The target was the HTH LytTR-type domain-containing protein from Philodulcilactobacillus myokoensis, possibly a single domain of it.

Target sequence: MKEVVNIKVNLFIDGKQSAEHADLYLKQMTDRYHKLIGELQNSDANLWGYHQDQIVPLDLKSVSKFYSSGQNIWVKMNQHDYEVKKRLYQLVKILPENFIQISRSEIVNFDLVDHLELTNTGMIKLIFKNHDFSYVSRRYVPKIKRRLGI

Starting minibinder sequence: DDEEDFEELAALSFNPDASDAEIVAVIERLMGSFSAQAILRRFRRRLGPEQFERARRRIERALDADFDAQ

All structures and binding changes described here were predicted by a computational model, not measured.

The first round put glutamate in place of Ala21, a residue in the binder's second helix with no steady target contact. The mutation was predicted to be advantageous and became part of the running best. Glu21 formed a salt bridge with the target's Arg138, already paired with the binder's Glu28, and a second negative charge beside that arginine probably explained the gain.

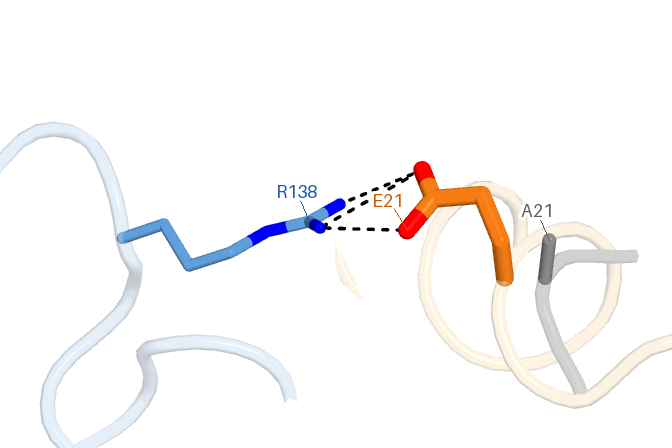
Glutamate (new, orange) in place of Ala21 (old, gray), with the target's Arg138 (blue). Here and below, any dashes link polar atoms that lie close in one sampled model; only those that persist from model to model count as bonds in the text.

Round two combined tyrosine in place of Phe34 with asparagine in place of Gln37. Phe34, in a loop, had rested against the target's Ser69 and Gly70 and made a backbone hydrogen bond to Ser105. Gln37, in the third helix, had hydrogen-bonded to the target's Asp132 and touched Phe133. Predicted binding was far weaker, and the pair was dropped. No reliable bound arrangement emerged, leaving the cause unclear.

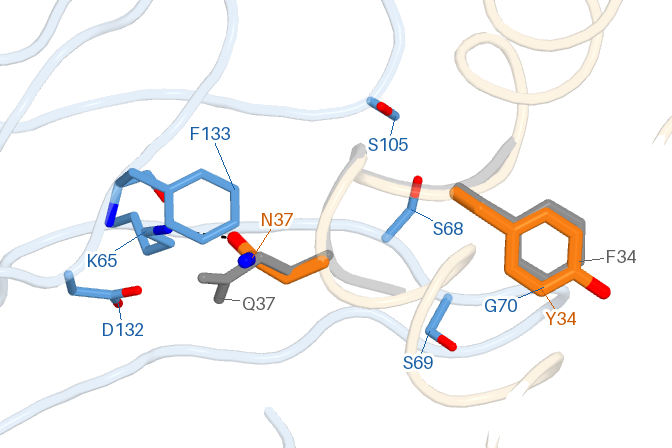
Tyrosine in place of Phe34 and asparagine in place of Gln37, with target residues including Ser69, Gly70 and Phe133.

Round three tried alanine in place of Ser13, a first-helix residue without a lasting target contact. The variant scored below the running best and was set aside. Alanine made no steady contact either, so the interface did not explain the loss.

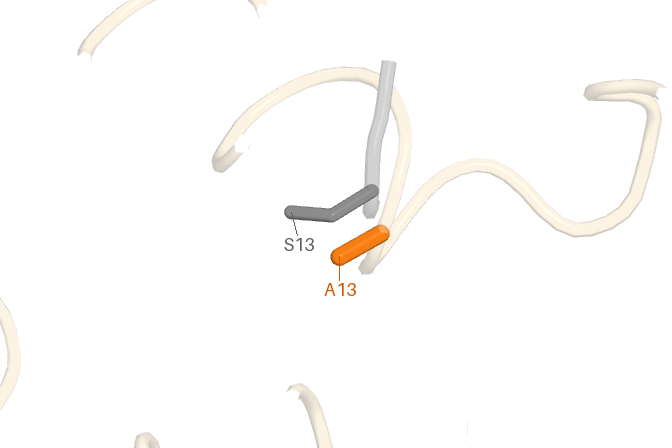
Alanine in place of Ser13, with no target residue near enough to show.

Round four introduced phenylalanine in place of Ala36 and glycine in place of Ala65. Ala36, in the third helix, had lain against the target's Tyr135, while Ala65, in a loop, had only grazed Lys125 and Tyr135. This design was expected to be a much stronger binder and became the running best.

Phe36 reached both Phe133 and Tyr135 on the target, and the Gly65 backbone hydrogen-bonded to the target's Asn120. The binder's Ser35 and Arg41 gained packing against target Glu106 and Tyr67, respectively. Its Gln37 traded packing on Phe133 for a hydrogen bond to that residue's backbone, and its Val24 eased away from target Thr121. A ring plausibly covered the two aromatic residues better than a methyl group, and glycine may have let the loop bend toward Asn120, but neither mutation was tested alone.

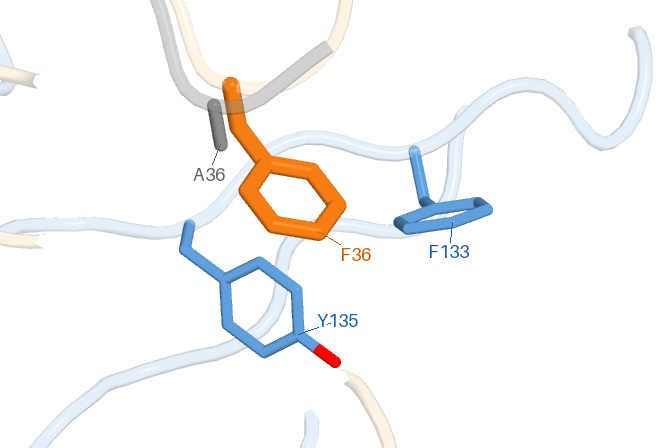
Phenylalanine in place of Ala36, with the target's Phe133 and Tyr135.

Round five put aspartate in place of Glu21, a salt-bridge partner of the target's Arg138. The predicted effect was strongly negative, so glutamate stayed. Asp21 held no steady contact, suggesting that the same charge on a side chain one carbon shorter could not reach the arginine.

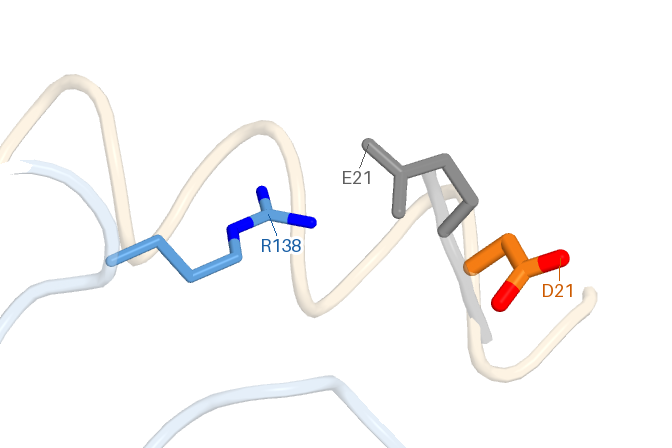
Aspartate in place of Glu21, with the target's Arg138.

Round six paired leucine in place of Gly32 with leucine in place of Phe34. Gly32, late in the second helix, had brushed the target's Arg104 and Ser105, and Phe34 had covered Ser69 and Gly70. The variant scored far below the running best and was discarded.

Leu32 packed against the target's Arg104, while Leu34 kept the Ser69 contact and the backbone bond to Ser105 but lost Gly70. The binder's Ser33 also lost its backbone bond to Gly70, and its Met31 and Ser35 stopped packing against target Tyr135 and Glu106, respectively. Added bulk at position 32, removal of the ring at 34, or both may have displaced the loop.

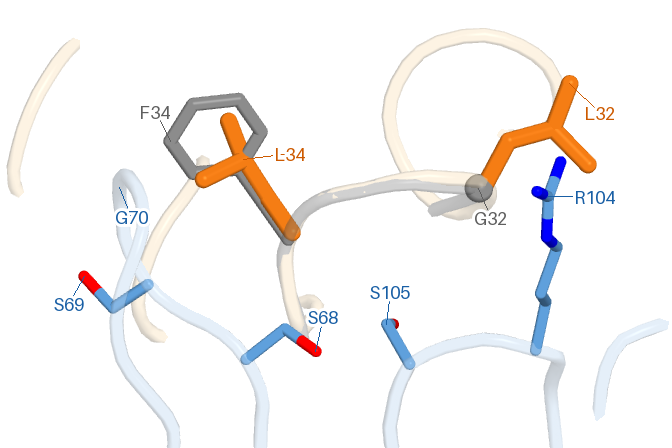
Leucine in place of both Gly32 and Phe34, with target residues including Ser69, Gly70 and Arg104.

Round seven tested only asparagine in place of Gln37, which by then hydrogen-bonded to the backbone of the target's Phe133. The mutation was predicted to be tolerated, with about the same binding, and was not adopted. Asn37 merely skimmed the target's Lys65 and Phe133, and the binder's Met31 lost its packing against Tyr135. The glutamine's bond thus seemed dispensable, pointing to Tyr34 as the likelier problem in round two, although the surrounding design had since changed.

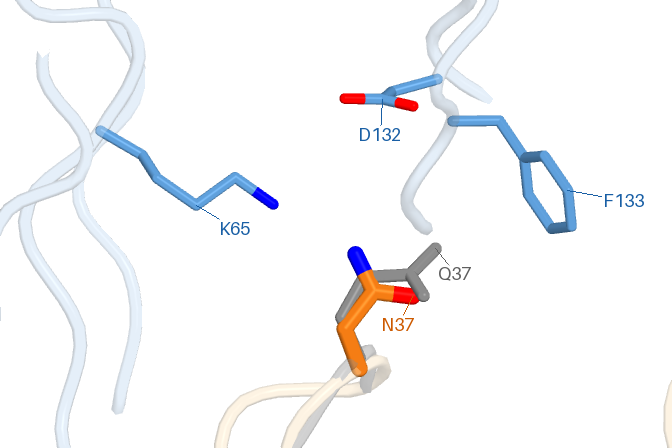
Asparagine in place of Gln37, with the target's Lys65, Asp132 and Phe133.

In round eight, tyrosine in place of Phe34 came with leucine in place of Ala38. Phe34 had contacted the target's Ser69 and Gly70, and Ala38, in the third helix, had sat against Tyr67 and Ser69. The combination was predicted to be severely damaging and was not kept.

Tyr34 retained only the backbone bond to the target's Ser105, whereas Leu38 touched the same residues as alanine. The binder's Ser35 lost its backbone pairing with target Ser68, and its Arg41 let go of Tyr67. Either the added hydroxyl or the larger leucine could have pushed these closely fitted surfaces apart.

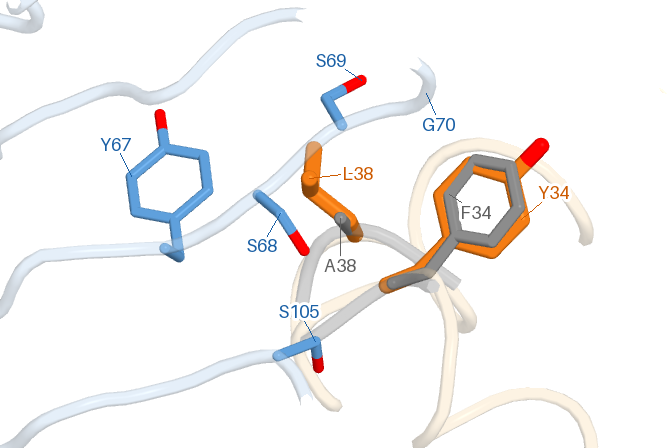
Tyrosine in place of Phe34 and leucine in place of Ala38, with target residues including Tyr67, Ser69 and Gly70.

Round nine altered the second helix, with isoleucine in place of Val24 and lysine in place of Glu28. Val24 had lightly touched the target's Thr121, Met123 and Arg138. Glu28 had held Arg138 through packing, a salt bridge and a hydrogen bond to its backbone. Predicted binding was much weaker, and the running best stood. The complex could not be modelled with confidence. Repulsion between lysine and arginine was a likely cause, though isoleucine may have contributed.

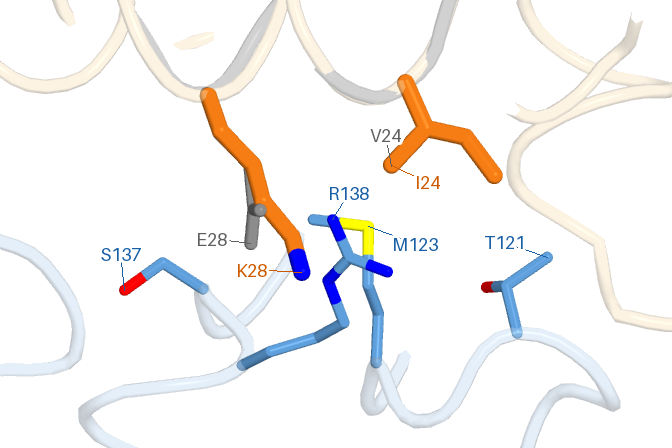
Isoleucine in place of Val24 and lysine in place of Glu28, overlaid on the earlier pose near target Thr121, Met123 and Arg138.

Round ten brought glutamine in place of Ala38 and tyrosine in place of Leu63. Ala38 had touched the target's Tyr67 and Ser69. Leu63, in the fourth helix, had nestled against the target's Met123 and Tyr135, with a backbone bond to Thr121. Expected to be a far weaker binder, the variant was dropped. Its placement on the target was uncertain, perhaps because one or both larger, more polar side chains did not fit.

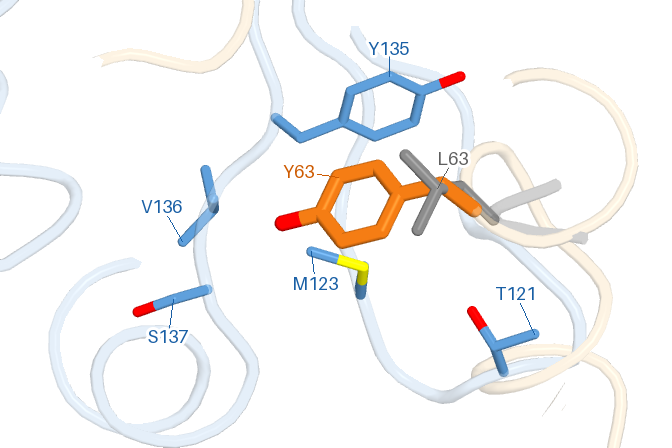
Tyrosine in place of Leu63, overlaid on the earlier pose near target Thr121, Met123 and Tyr135.

Round eleven put lysine in place of both Arg41 and Phe67 of the binder. Arg41, in the third helix, had packed against and hydrogen-bonded to the target's Tyr67, and Phe67, in a loop, had leaned on the target's Asn120. The variant scored about level with the running best, which was retained. Neither lysine made a steady contact, and the binder's Glu60 lost its packing against target Phe133, so these interactions appeared to add little.

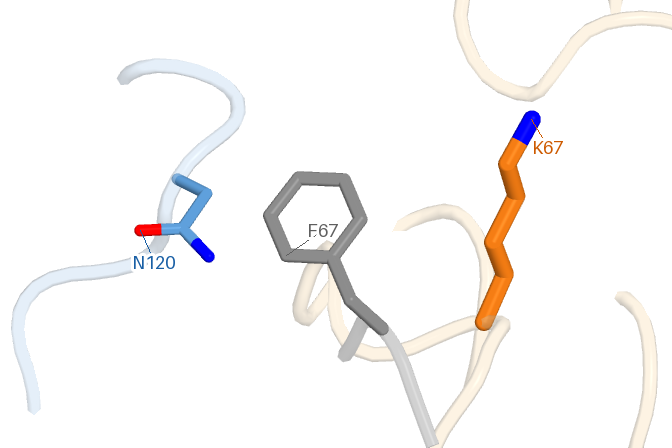
Lysine in place of the binder's Phe67, with the target's Asn120.

Round twelve tried aspartate in place of Glu28, which had engaged both the charge and the backbone of the target's Arg138. The predicted effect was negative, and glutamate remained. Asp28 kept the packing and hydrogen bond and also touched the target's Met123, but the salt bridge was gone. The binder's Val24 and Asp64 gained packing against target Thr121 and Lys125, respectively. As at position 21, the shorter acid probably lacked the reach for charge pairing.

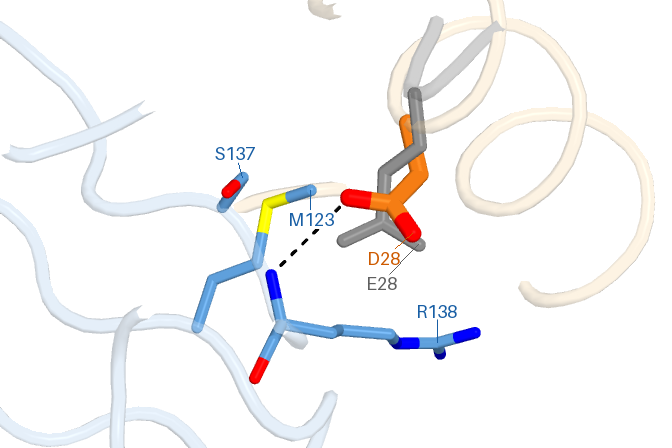
Aspartate in place of Glu28, with the target's Met123, Ser137 and Arg138.

Round thirteen used histidine in place of Gly32 and leucine in place of Phe34. The glycine had just reached the target's Arg104 and Ser105, and the phenylalanine had lain over Ser69 and Gly70. The pair scored far below the running best and was left behind. No dependable complex was predicted. As in round six, crowding at position 32 could not be separated from loss of the ring.

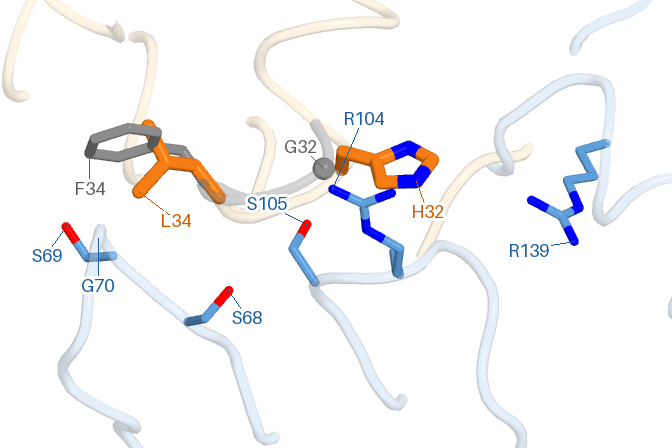
Histidine in place of Gly32 and leucine in place of Phe34, overlaid on the earlier pose near target Ser69, Gly70, Arg104 and Ser105.

Round fourteen put leucine in place of Phe36 and arginine in place of Gln37. Phe36 had spanned the target's Phe133 and Tyr135, and Gln37 had bonded to the Phe133 backbone. The mutations were predicted to be highly damaging and were rejected. The binder could not be placed reliably. Leucine may have covered the aromatic patch poorly, or arginine may have been repelled by the target's nearby Lys65.

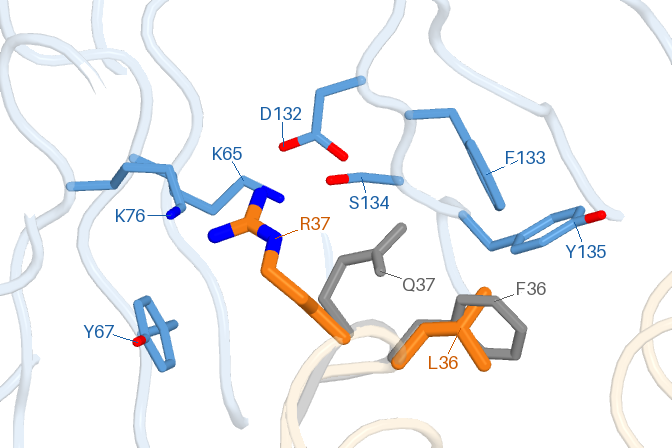
Leucine in place of Phe36 and arginine in place of Gln37, overlaid on the earlier pose near target Lys65, Phe133 and Tyr135.

Round fifteen tested glycine in place of Ser35. This loop residue had packed against the target's Tyr67 and Glu106 and used its backbone to bond with Ser68 and Ser105. Predicted binding was essentially unchanged, and serine stayed. Gly35 kept only the backbone pairing with Ser68. The binder's Phe36 gained a backbone bond to Glu106, while its Ala38 lost packing against target Ser69. The main chain seemed to matter more here than the serine side chain.

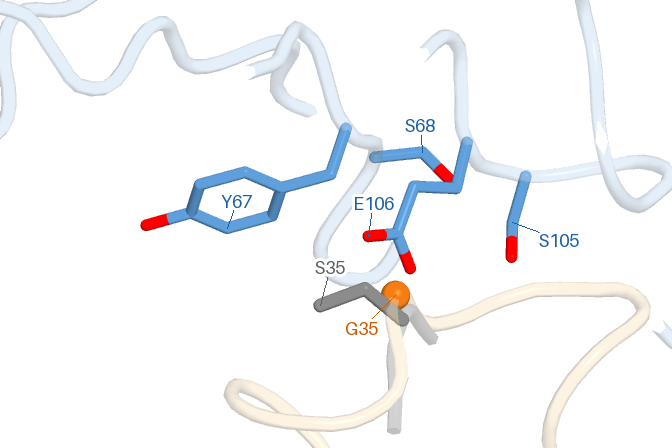
Glycine in place of Ser35, with the target's Tyr67, Ser68, Ser105 and Glu106.

Round sixteen joined alanine in place of Phe34 with arginine in place of Glu60. Phe34 had rested on the target's Ser69 and Gly70, and Glu60, in the fourth helix, on Phe133. The predicted effect was sharply negative, so neither was carried forward. No convincing bound structure emerged. Losing the ring was a plausible cause, since every variant lacking Phe34 had scored poorly, but the charge reversal could also have mattered.

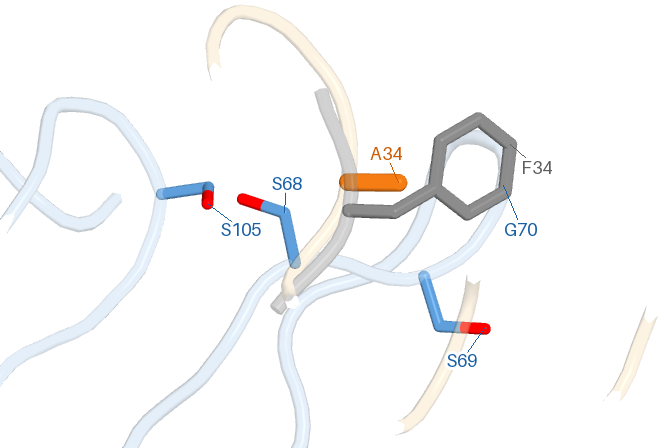
Alanine in place of Phe34, with the target's Ser68, Ser69, Gly70 and Ser105.

Round seventeen put tyrosine in place of Ser35, which had sat among the target's Tyr67, Ser68, Ser105 and Glu106. This design was expected to be a much weaker binder and was not kept. Its contacts could not be assigned with confidence. Given that glycine was tolerated, the site probably had too little room for a large ring.

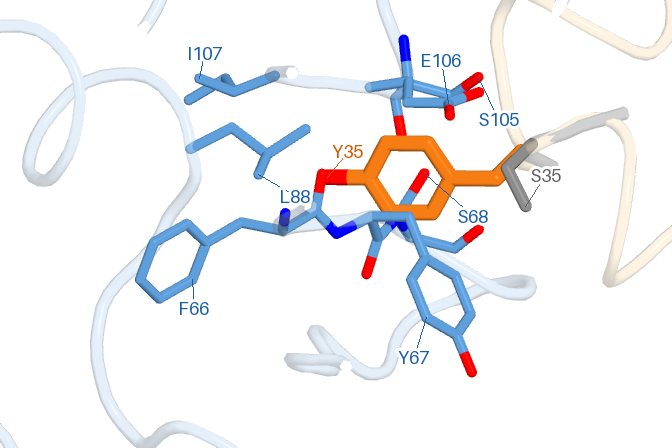
Tyrosine in place of Ser35, overlaid on the earlier pose near target Tyr67, Ser68, Ser105 and Glu106.

The best design overall came from round four, carrying glutamate in place of Ala21, phenylalanine in place of Ala36 and glycine in place of Ala65. Its predicted binding was far stronger than that of the starting design, and its interface was modelled with confidence.

Final sequence: DDEEDFEELAALSFNPDASDEEIVAVIERLMGSFSFQAILRRFRRRLGPEQFERARRRIERALDGDFDAQ

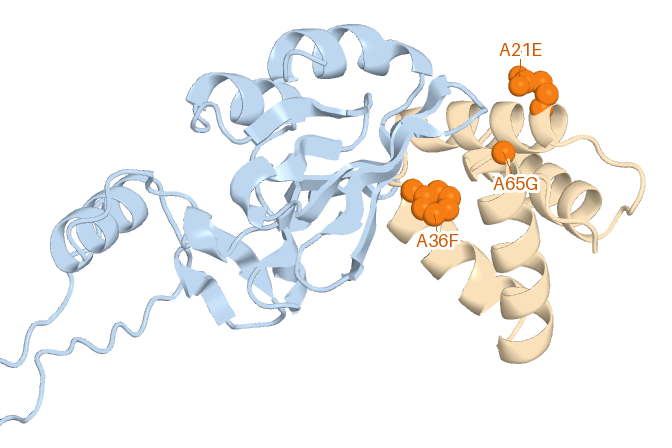
The final complex, with the target pale blue, the binder pale orange and side chains that differ from the start as orange spheres.

Taken together, the predictions favored glutamates at binder positions 21 and 28, both long enough to pair with the target's Arg138. They also favored hydrophobic cover for the target's Met123, Phe133 and Tyr135, supplied by the binder's Met31, Phe36 and Leu63, with Gly65 beside target Asn120. Met31 was never varied, however, and the other three changed only alongside a second mutation. Against the target's Tyr67 to Gly70 and Ser105, the preferred binder kept the backbone bonds of residues 33 to 35, with phenylalanine at 34 and a small residue at 35. The binder's Gln37, Arg41 and Phe67 appeared more forgiving.

The predictions argued against aspartate at binder position 21 or 28, tyrosine at 35 and, for no evident reason, alanine at 13. On the less certain evidence of paired mutations, they also disfavored positive charge at 28 or 60, larger residues at 32, 38 or 63, and giving up the phenylalanine at either 34 or 36.